# Shaping a minibinder against a lipoprotein

An arginine sits in a long loop of the target, a protein identified simply as Lipoprotein, and the starting 69-residue minibinder gathered several of its own loop residues around it.

Target sequence: MKGKLGIKIASSLVLVFLAGCNPMNAGSERHDTDATTKDGDPVYRKNPHPTQAYRITMTIEDAPGPFEWVSGTAFYEMTNRDACTPIDRPLGMSTKQKEDGIPINFEKVNDTTYEAKIYADGMIDADYYGKGTCHWELTSADVSLKATGKHEETRFQPGLYKDKILKSIPGVTYFWKGRYPSEDIENFPDSGRVSVDQFNYNARDNIFKVTLTADKVVP

Starting binder: METEIMEFDQVEVEKDGKKISPSAVKEGDIAFVTDIKTGKTYLATILEVKKDKNSPYDDPTLLAEVVEV

Backbone model:
């Protein structure tokens, strides 16, 4: 694809642009805020300057080996979907997307500990559908762990859910070491268990523990 | 109220006012199922009880038609 871009328009607007405004910035933000999905729905907007930070700490005890691939998503739910989006008349309720997610960027602190920040105000409350302001609520921090990140490796999936985030209650998940680094089913999603009693007898001596904690960051 | 189909693998089950083991659940049971990770409770009609022979866990995966309560 060559030279068919609206560079001509950009050239004209570049003269205006020299007045200290970035037309691309304005256009880019408007395009981002006006973007639609494949079905023509508005794309929900992420807050570019969130302020309500929670520090997530992940601690791994008795790990069977390294976890060099760590991925996370902070999920948000619309609290008033039926009031702020179109109602599907046959159903009497909205069918619009209720949930959205923002990647969590973990940094390794040491061999057993990772840290990240997530934000309670990570999504923008807005009048996306012309029916009133939609309000967002942070509902979970979901984590996936792999030994090295290869596709076939097991995805160990601990999580921390809203009440535990807001109240700084530790989220503990136990996993069986026997699925590390992989098992017969590729990319196996192992959600673990919250209690050792949920493991069968032969597995209980071969488990590891992941603890997630959220602490509100005080400025 | 709209129903949906869900799978559960970490739950507390209450049937007939009593907490029961997820491994005691049978197809056709109507029970309250609480997802331990989220704390959300559903009124569930159990469609399938799946037990993986190679699983390290005692409890099964439950497939159910649910209404969030």
């Amino acid at each position: 694809m060559k030279g068919k871009l609206g560079i001509k328009i950009a050239s004209s607007l570049v003269l205006v642009f020299l007045a200290g405004c970035n037309p691309m910035n304005a256009g880019s933000e408007r395009h981002d805020t006006d973007a639609t999905t494949k079905d023509g729905d508005p794309v929900y907007r992420k807050n570019p300057h969130p302020t309500q930070a929670y520090r997530i700490t992940m601690t791994i005890e008795d790990a069977p080996g390294p976890f060099e691939w760590v991925s996370g998503t902070a999920f948000y739910e619309m609290t008033n979907r039926d009031a702020c989006t179109p109602i599907d008349r046959p159903l009497g309720m909205s069918t619009k997307q209720k949930e959205d997610g923002i990647p969590i960027n973990f940094e390794k602190v040491n061999d057993t500990t990772y840290e990240a920040k997530i934000y309670a105000d990570g999504m923008i409350d807005a009048d996306y559908y012309g029916k009133g302001t939609c309000h967002w609520e942070l509902t979970s921090a979901d984590v996936s762990l792999k030994a090295t990140g290869k596709h076939e490796e097991t995805r160990f999936q601990p999580g921390l859910y809203k009440d535990k985030i807001l109240k700084s209650i530790p989220g503990v998940t136990y996993f069986w070491k026997g699925r590390y680094p992989s098992e017969d089913i590729e990319n196996f999603p192992d959600s673990g268990r919250v209690s050792v009693d949920q493991f069968n007898y032969n597995a209980r001596d071969n488990i590891f523990k992941v603890t997630l904690t959220a602490d509100k960051v005080v400025p | 109220m709209e129903t949906e189909i869900m799978e559960f693998d970490q739950v507390e089950v209450e049937k007939d006012g009593k907490k029961i083991s997820p491994s005691a659940v049978k197809e056709g049971d109507i029970a309250f199922v609480t997802d331990i990770k989220t704390g959300k409770t559903y009124l569930a009609t159990i469609l399938e009880v799946k037990k993986d022979k190679n699983s390290p866990y005692d409890d099964p995966t439950l497939l159910a038609e649910v209404v969030e309560v």

Nothing was measured in a lab: all structures and outcomes were computed.

That arginine, target Arg193, met binder Asp9, Gln10, Tyr57 and Asp59. Nearby, the backbone of binder Pro56 and Asp58 paired with that of target Asn200 and Gln198. Each round swapped binder residues in the current lead and was compared with it.

## The loops around target Arg193 and Gln198

Round 1 tried Q10N, and the predicted consequence was strengthened binding. The shorter loop amide still lay against target Arg193 but hydrogen-bonded to target Gln198 instead of the Val194 backbone. The binder shifted, adding a salt bridge from its Asp9 to target Arg193 and a bond from its Lys37 to the target's Gln157 backbone. The shorter reach may have seated these neighbours better. This became the current lead.

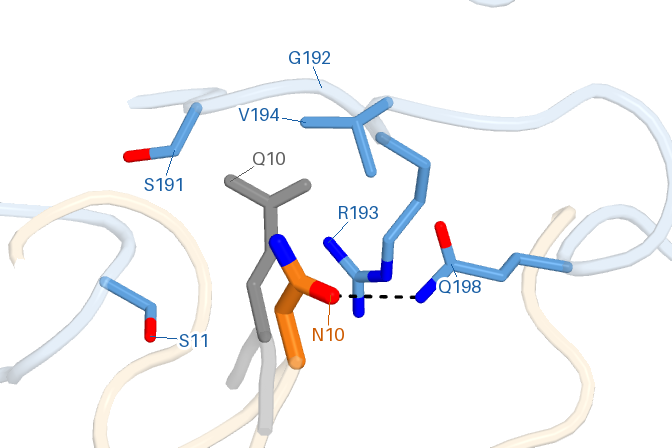
Q10N near target Arg193, Val194 and Gln198, with the old side chain gray, the new one orange and target residues blue. Each close-up shows one of several predicted models, with close polar atoms joined by dashes; the text follows the consensus of the predictions, so the two can differ.

Round 2 altered the binder by F8L, N10R, K37P and D59E, and its modelled grip loosened greatly. No reliable pose emerged, so contacts cannot explain the loss. Binder Phe8, on the first strand, had lacked a steady partner, while the three loop residues had all made polar bonds to the target.

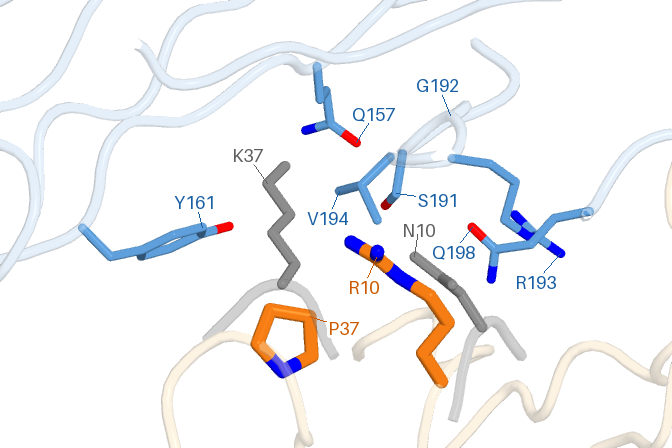
N10R and K37P with target Gln157, Tyr161, Arg193 and Gln198.

Round 3's I5L, N10L, T38W and D58N diminished predicted affinity. In a shifted pose, binder Leu10 could not hydrogen-bond to target Gln198, and binder Trp38 only grazed target Tyr161, where threonine had rested. These losses may have outweighed binder Leu5 meeting target Leu5 and Ile7, and binder Asn58 bonding to the target's Asp197 backbone.

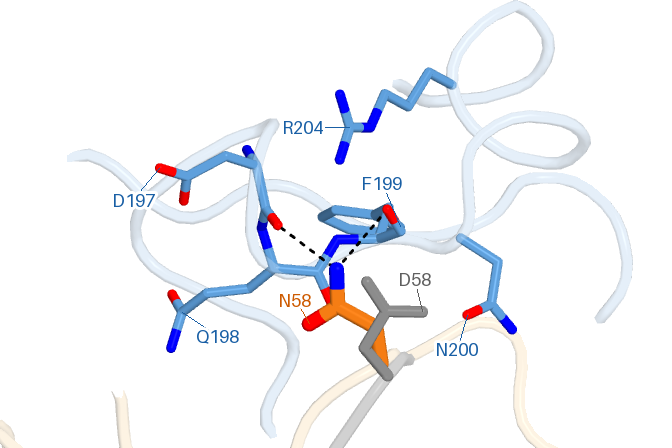
D58N beside target Asp197, Gln198 and Asn200.

As far as predicted binding went, round 4's K37R and D58I were highly beneficial. Binder Arg37 kept the bond to target Gln157, added bonds to Tyr161 and the Ser191 backbone, and leaned on Tyr161 and Val194. Binder Ile58 preserved the backbone pairing and lay along target Gln198, Phe199 and Asn200. The pose moved, costing binder Asp59 its salt bridge. Arginine's broad hydrogen-bonding head and isoleucine's nonpolar surface could each have helped, and both entered the current lead.

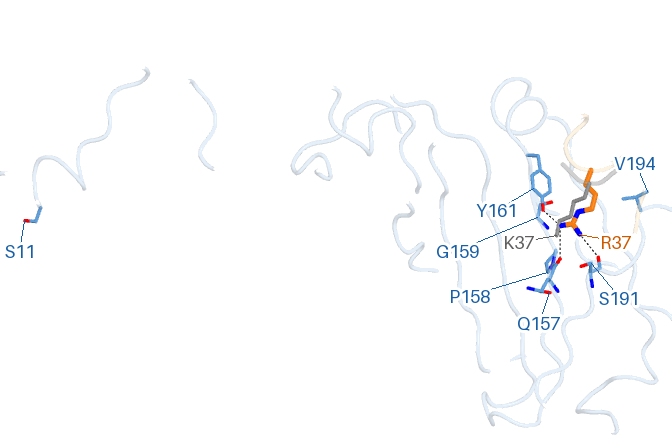
K37R among target Gln157, Tyr161, Ser191 and Val194.

## The surface facing target Phe188

In round 5, the E7F, D9A, T61E and L63K variant's modelled grip was tighter than before. Three idle binder positions found partners: strand residue Phe7 covered target Phe188 and Pro189, strand residue Lys63 reached target Phe188, and loop residue Glu61 touched that ring while salt-bridging to target Arg179. Binder Ala9 gave up aspartate's bridge to target Arg193. Burying the aromatic ring plausibly repaid that loss, though no swap was isolated. All four were carried forward.

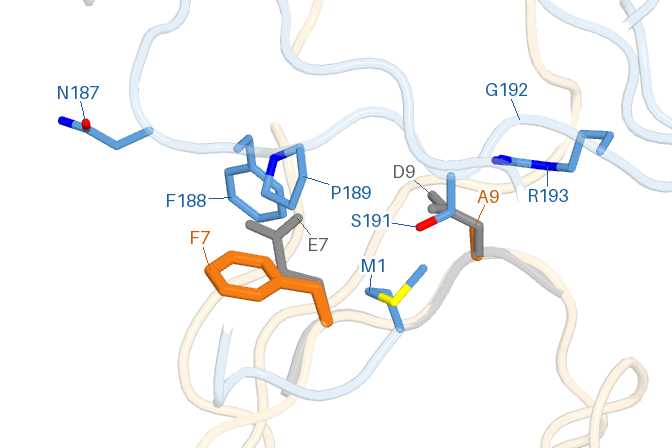
E7F and D9A near target Phe188, Pro189 and Arg193, with the old binder laid onto the new pose.

For round 6's E4K, F7Y, D59E and E61A, computed binding was lower. Binder Tyr7 and Glu59 kept their predecessors' contacts, and binder Lys4 paired with target Glu99. However, binder Ala61 could not bridge to target Arg179, and binder Lys50 lost its bridge to target Glu183, suggesting that this charged patch mattered.

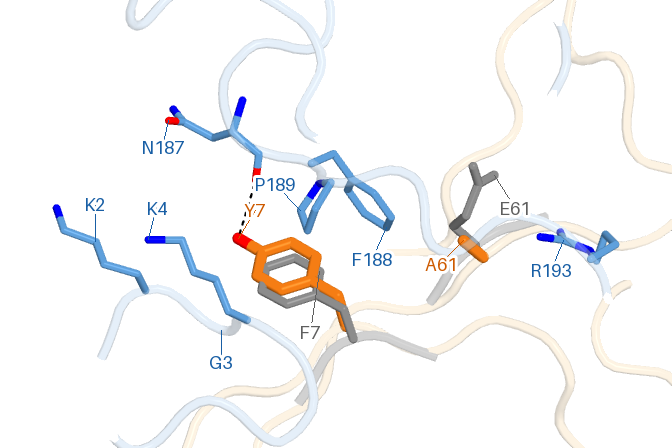
F7Y and E61A with target Phe188, Pro189 and Arg193.

## The binder loop along target Arg179 and Asn200

Round 7 introduced I58P, with weakened binding as the predicted consequence. Proline has no backbone NH to donate, which probably explains why the pairing with target Gln198, shared by aspartate, asparagine and isoleucine here, disappeared. Most of isoleucine's packing went too, and the binder shifted.

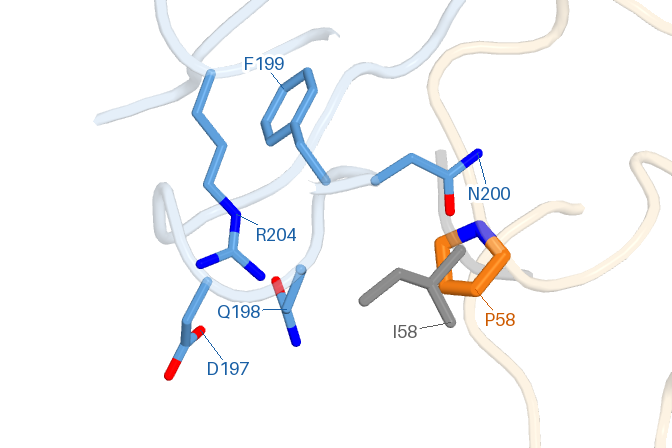
I58P alongside target Gln198, Phe199 and Asn200.

Round 8 altered the binder by K51A, loosening its predicted grip. The lysine had only brushed target Ile185, so its own contacts explain little. The effect may have been indirect: binder Asp52 lost its salt bridge to target Arg179, although binder Glu61 gained one to target Arg193.

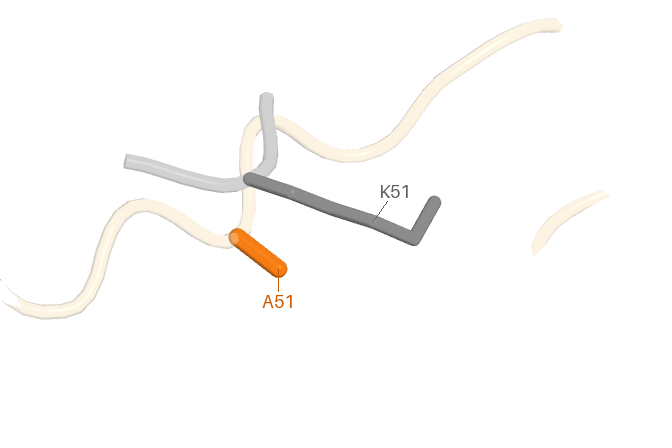
K51A, with no target residue close enough to draw.

Round 9's P56W and P60E left expected affinity far below the current lead's. Binder Trp56 kept proline's contacts with target Trp176 and Asn200 and also reached Asn202 and Ala203, while binder position 60 stayed peripheral. Yet binder Asp52 and Tyr57 both let go of target Arg179. Removing the prolines may have relaxed a loop that relied on their stiffness.

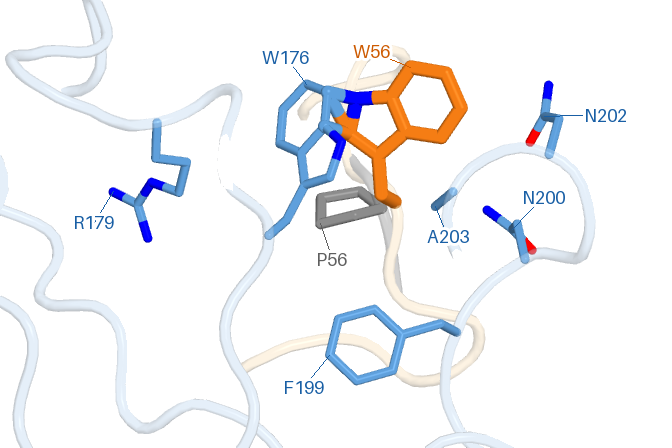
P56W near target Trp176, Asn200, Asn202 and Ala203.

## The binder turn beside target Gly192 and Val194

For modelled binding, round 10's N10R and K50F were severely detrimental. Binder Arg10 still touched target Arg193, itself positive, but lacked the bonds asparagine made in the current lead to target Gln198 and the Gly192 and Val194 backbone. Binder Phe50 kept lysine's packing without its bridge to target Glu183. The pose shifted, and either polar loss could be responsible.

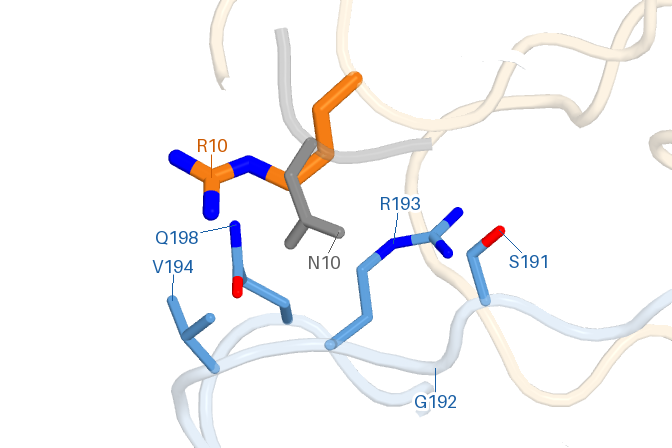
N10R facing target Gly192, Arg193, Val194 and Gln198.

In round 11, the A9N variant's predicted grip was much looser than before. Alanine had only skimmed the target loop, whereas asparagine bonded through its backbone to target Arg193. The binder moved, however, breaking its Asn10 bond to target Val194 and its Lys50 bridge to target Glu183. The new contact apparently came at the expense of the wider fit.

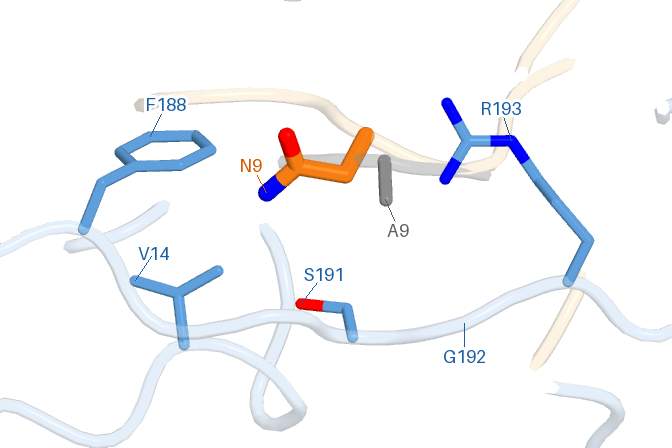
A9N beside target Ser191, Gly192 and Arg193.

For A9S and N54Y in round 12, computed binding was far lower. Binder Ser9 hydrogen-bonded to target Arg193, but binder Asn10 again lost its bond to target Val194. Binder loop position 54 remained marginal to target Trp176, while binder Asp52 left target Arg179 and Ile185. The resemblance to A9N casts suspicion on serine without clearing tyrosine.

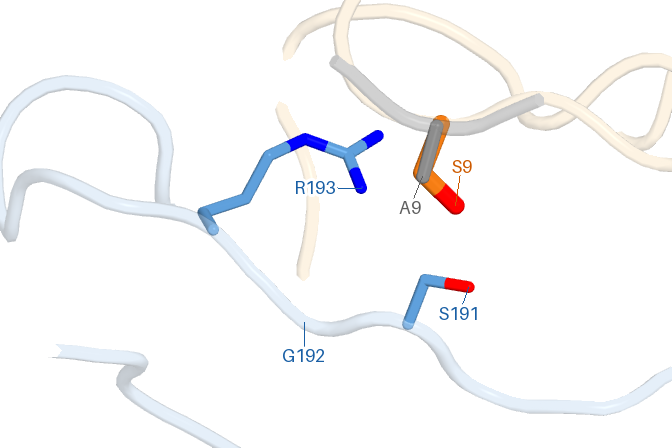
A9S beside target Ser191, Gly192 and Arg193.

Round 13 combined E4Q, F7L, N10Y and R37Q, and the predicted consequence was sharply weakened binding. In a shifted pose, binder Gln4 met target Lys8, and binder Leu7 still covered target Phe188 and Pro189. Binder Tyr10 and Gln37 made none of their predecessors' hydrogen bonds, which seems the likelier cause.

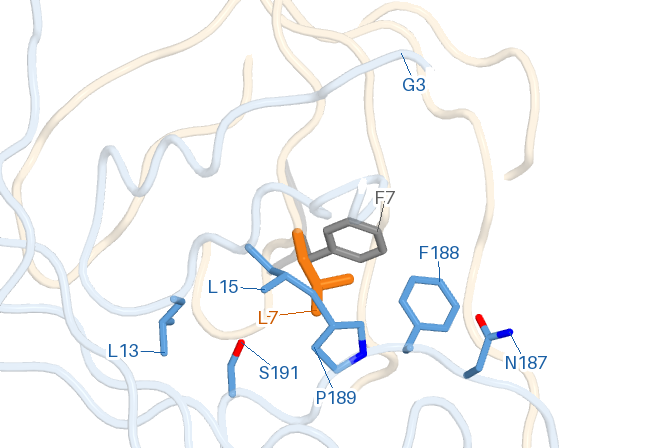
F7L near target Asn187, Phe188 and Pro189.

## The strands and loop flanking target Ile185 and Phe188

Round 14 altered the binder by E2D, E48S, S55N and L62E, greatly loosening its modelled grip. Binder Glu2 had bridged to target Arg81, binder Glu48 had rested on target Phe188, and the binder's Ser55 backbone had bonded to target Asn200. The variant could not be placed with confidence, leaving the cause unresolved.

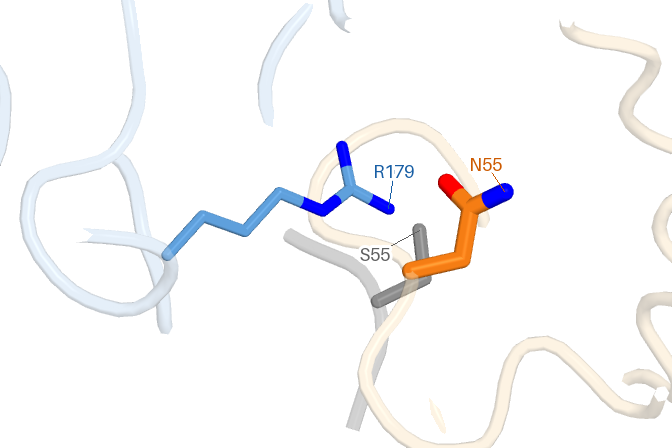
S55N with target Arg179.

With L62A in round 15, predicted affinity fell below the current lead's. Neither side chain made more than glancing contact with target Phe188. Elsewhere, binder Arg37 lost its bond to target Gln157, and binder Tyr57 left target Arg179. This strand leucine may have supported the binder's own shape.

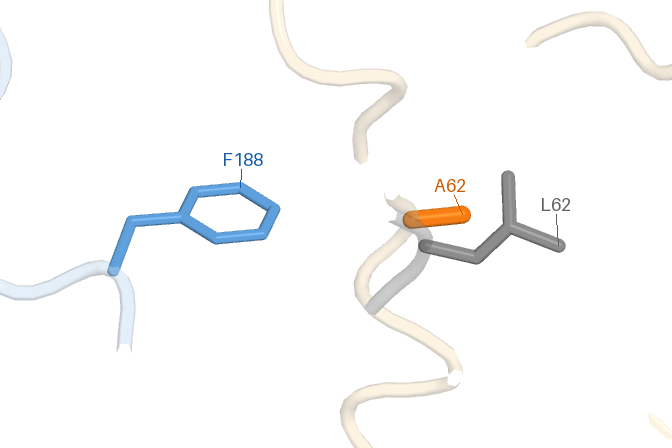
L62A near target Phe188.

As far as expected binding went, round 16's K51F and E61F were detrimental. Binder Phe51 found no steady partner. Binder Phe61 spread over target Ile185, Phe188, Asp190 and Arg193, but the pose moved, and target Arg179 lost its bridges to binder positions 52 and 61. Extra packing seemed a poor substitute for charge pairing.

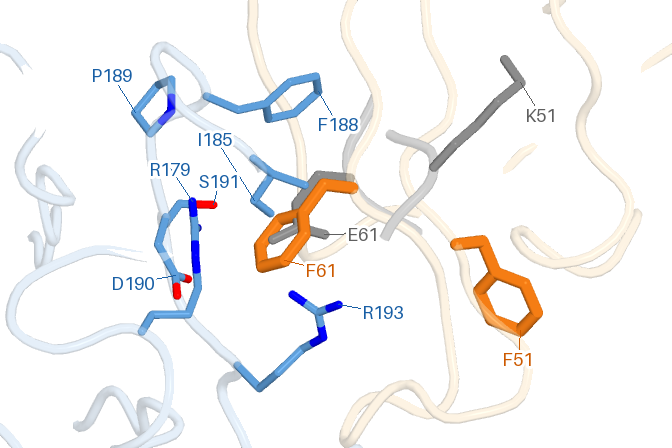
E61F and K51F with target Arg179, Ile185, Phe188 and Asp190.

In round 17, the K40E, K50S, Y57G and K63H variant's computed grip was far looser. On a binder strand, Glu40 turned a salt bridge with target Glu77 into a meeting of like charges. Binder Gly57 lost tyrosine's extensive packing and its bond to target Asp190, while binder Ser50 and His63 disengaged. Any of these could have contributed.

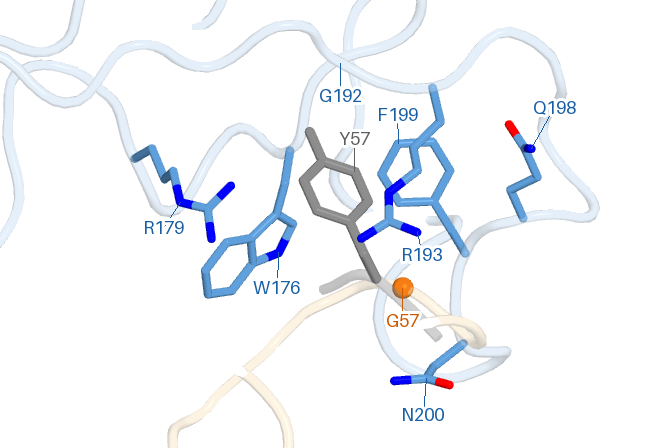
Y57G amid target Arg179, Gly192, Arg193, Phe199 and Asn200.

For round 18's F7L and K50W, predicted binding was lower. As the pose shifted, binder Leu7 left target Phe188 and Pro189 for Ile9. Binder Trp50 kept contact with target Phe188 but lost Glu183 and Ile185. Leucine had stayed on the ring in round 13, so its departure probably depended on the accompanying swaps.

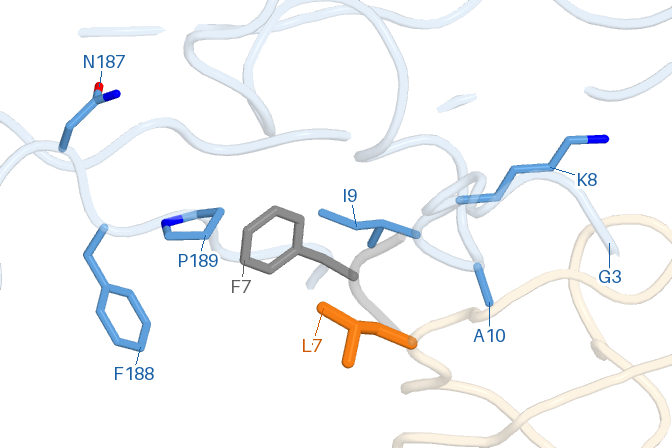
F7L with target Ile9, Phe188 and Pro189.

## The whole interface

The best design was the round 5 lead, carrying E7F, D9A, Q10N, K37R, D58I, T61E and L63K. Its interface was confidently modelled, and its predicted binding far exceeded the starting design's.

Final binder: METEIMFFANVEVEKDGKKISPSAVKEGDIAFVTDIRTGKTYLATILEVKKDKNSPYIDPELKAEVVEV

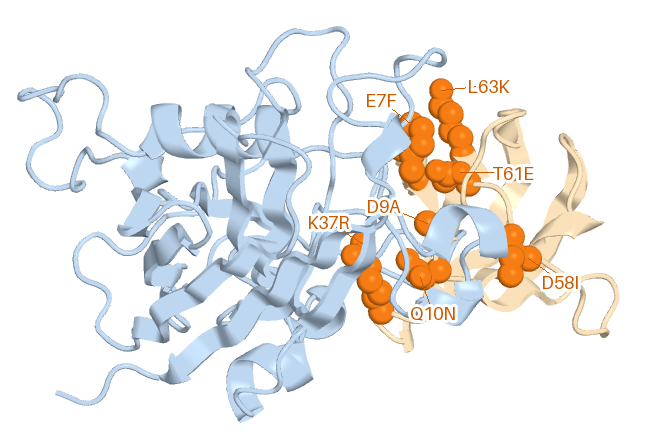
The final complex, with the target pale blue, the binder pale orange and side chains that differ from the start as orange spheres.

The predictions favored a binder that read the target's loops with hydrogen bonds and surrounded its exposed Phe188. On the binder, that meant small Ala9, the short amide of Asn10 beside target Arg193, and Arg37 reaching target Gln157 and Tyr161. Aromatic Tyr57 and nonpolar Ile58, with its backbone free to pair, held the binder against the target's Phe199 region. Binder Phe7, Glu48, Lys50 and Lys63 enclosed target Phe188. Complementary charges joined binder Asp52 and Glu61 to target Arg179, binder Lys50 to target Glu183, and binder Lys40 to target Glu77.

Single swaps argued against proline at binder position 58, asparagine at 9, and alanine at 51 or 62, even though those last positions hardly met the target. Combined swaps argued, less specifically, against removing the binder's loop prolines or trading its hydrogen bonds and salt bridges for hydrophobic bulk.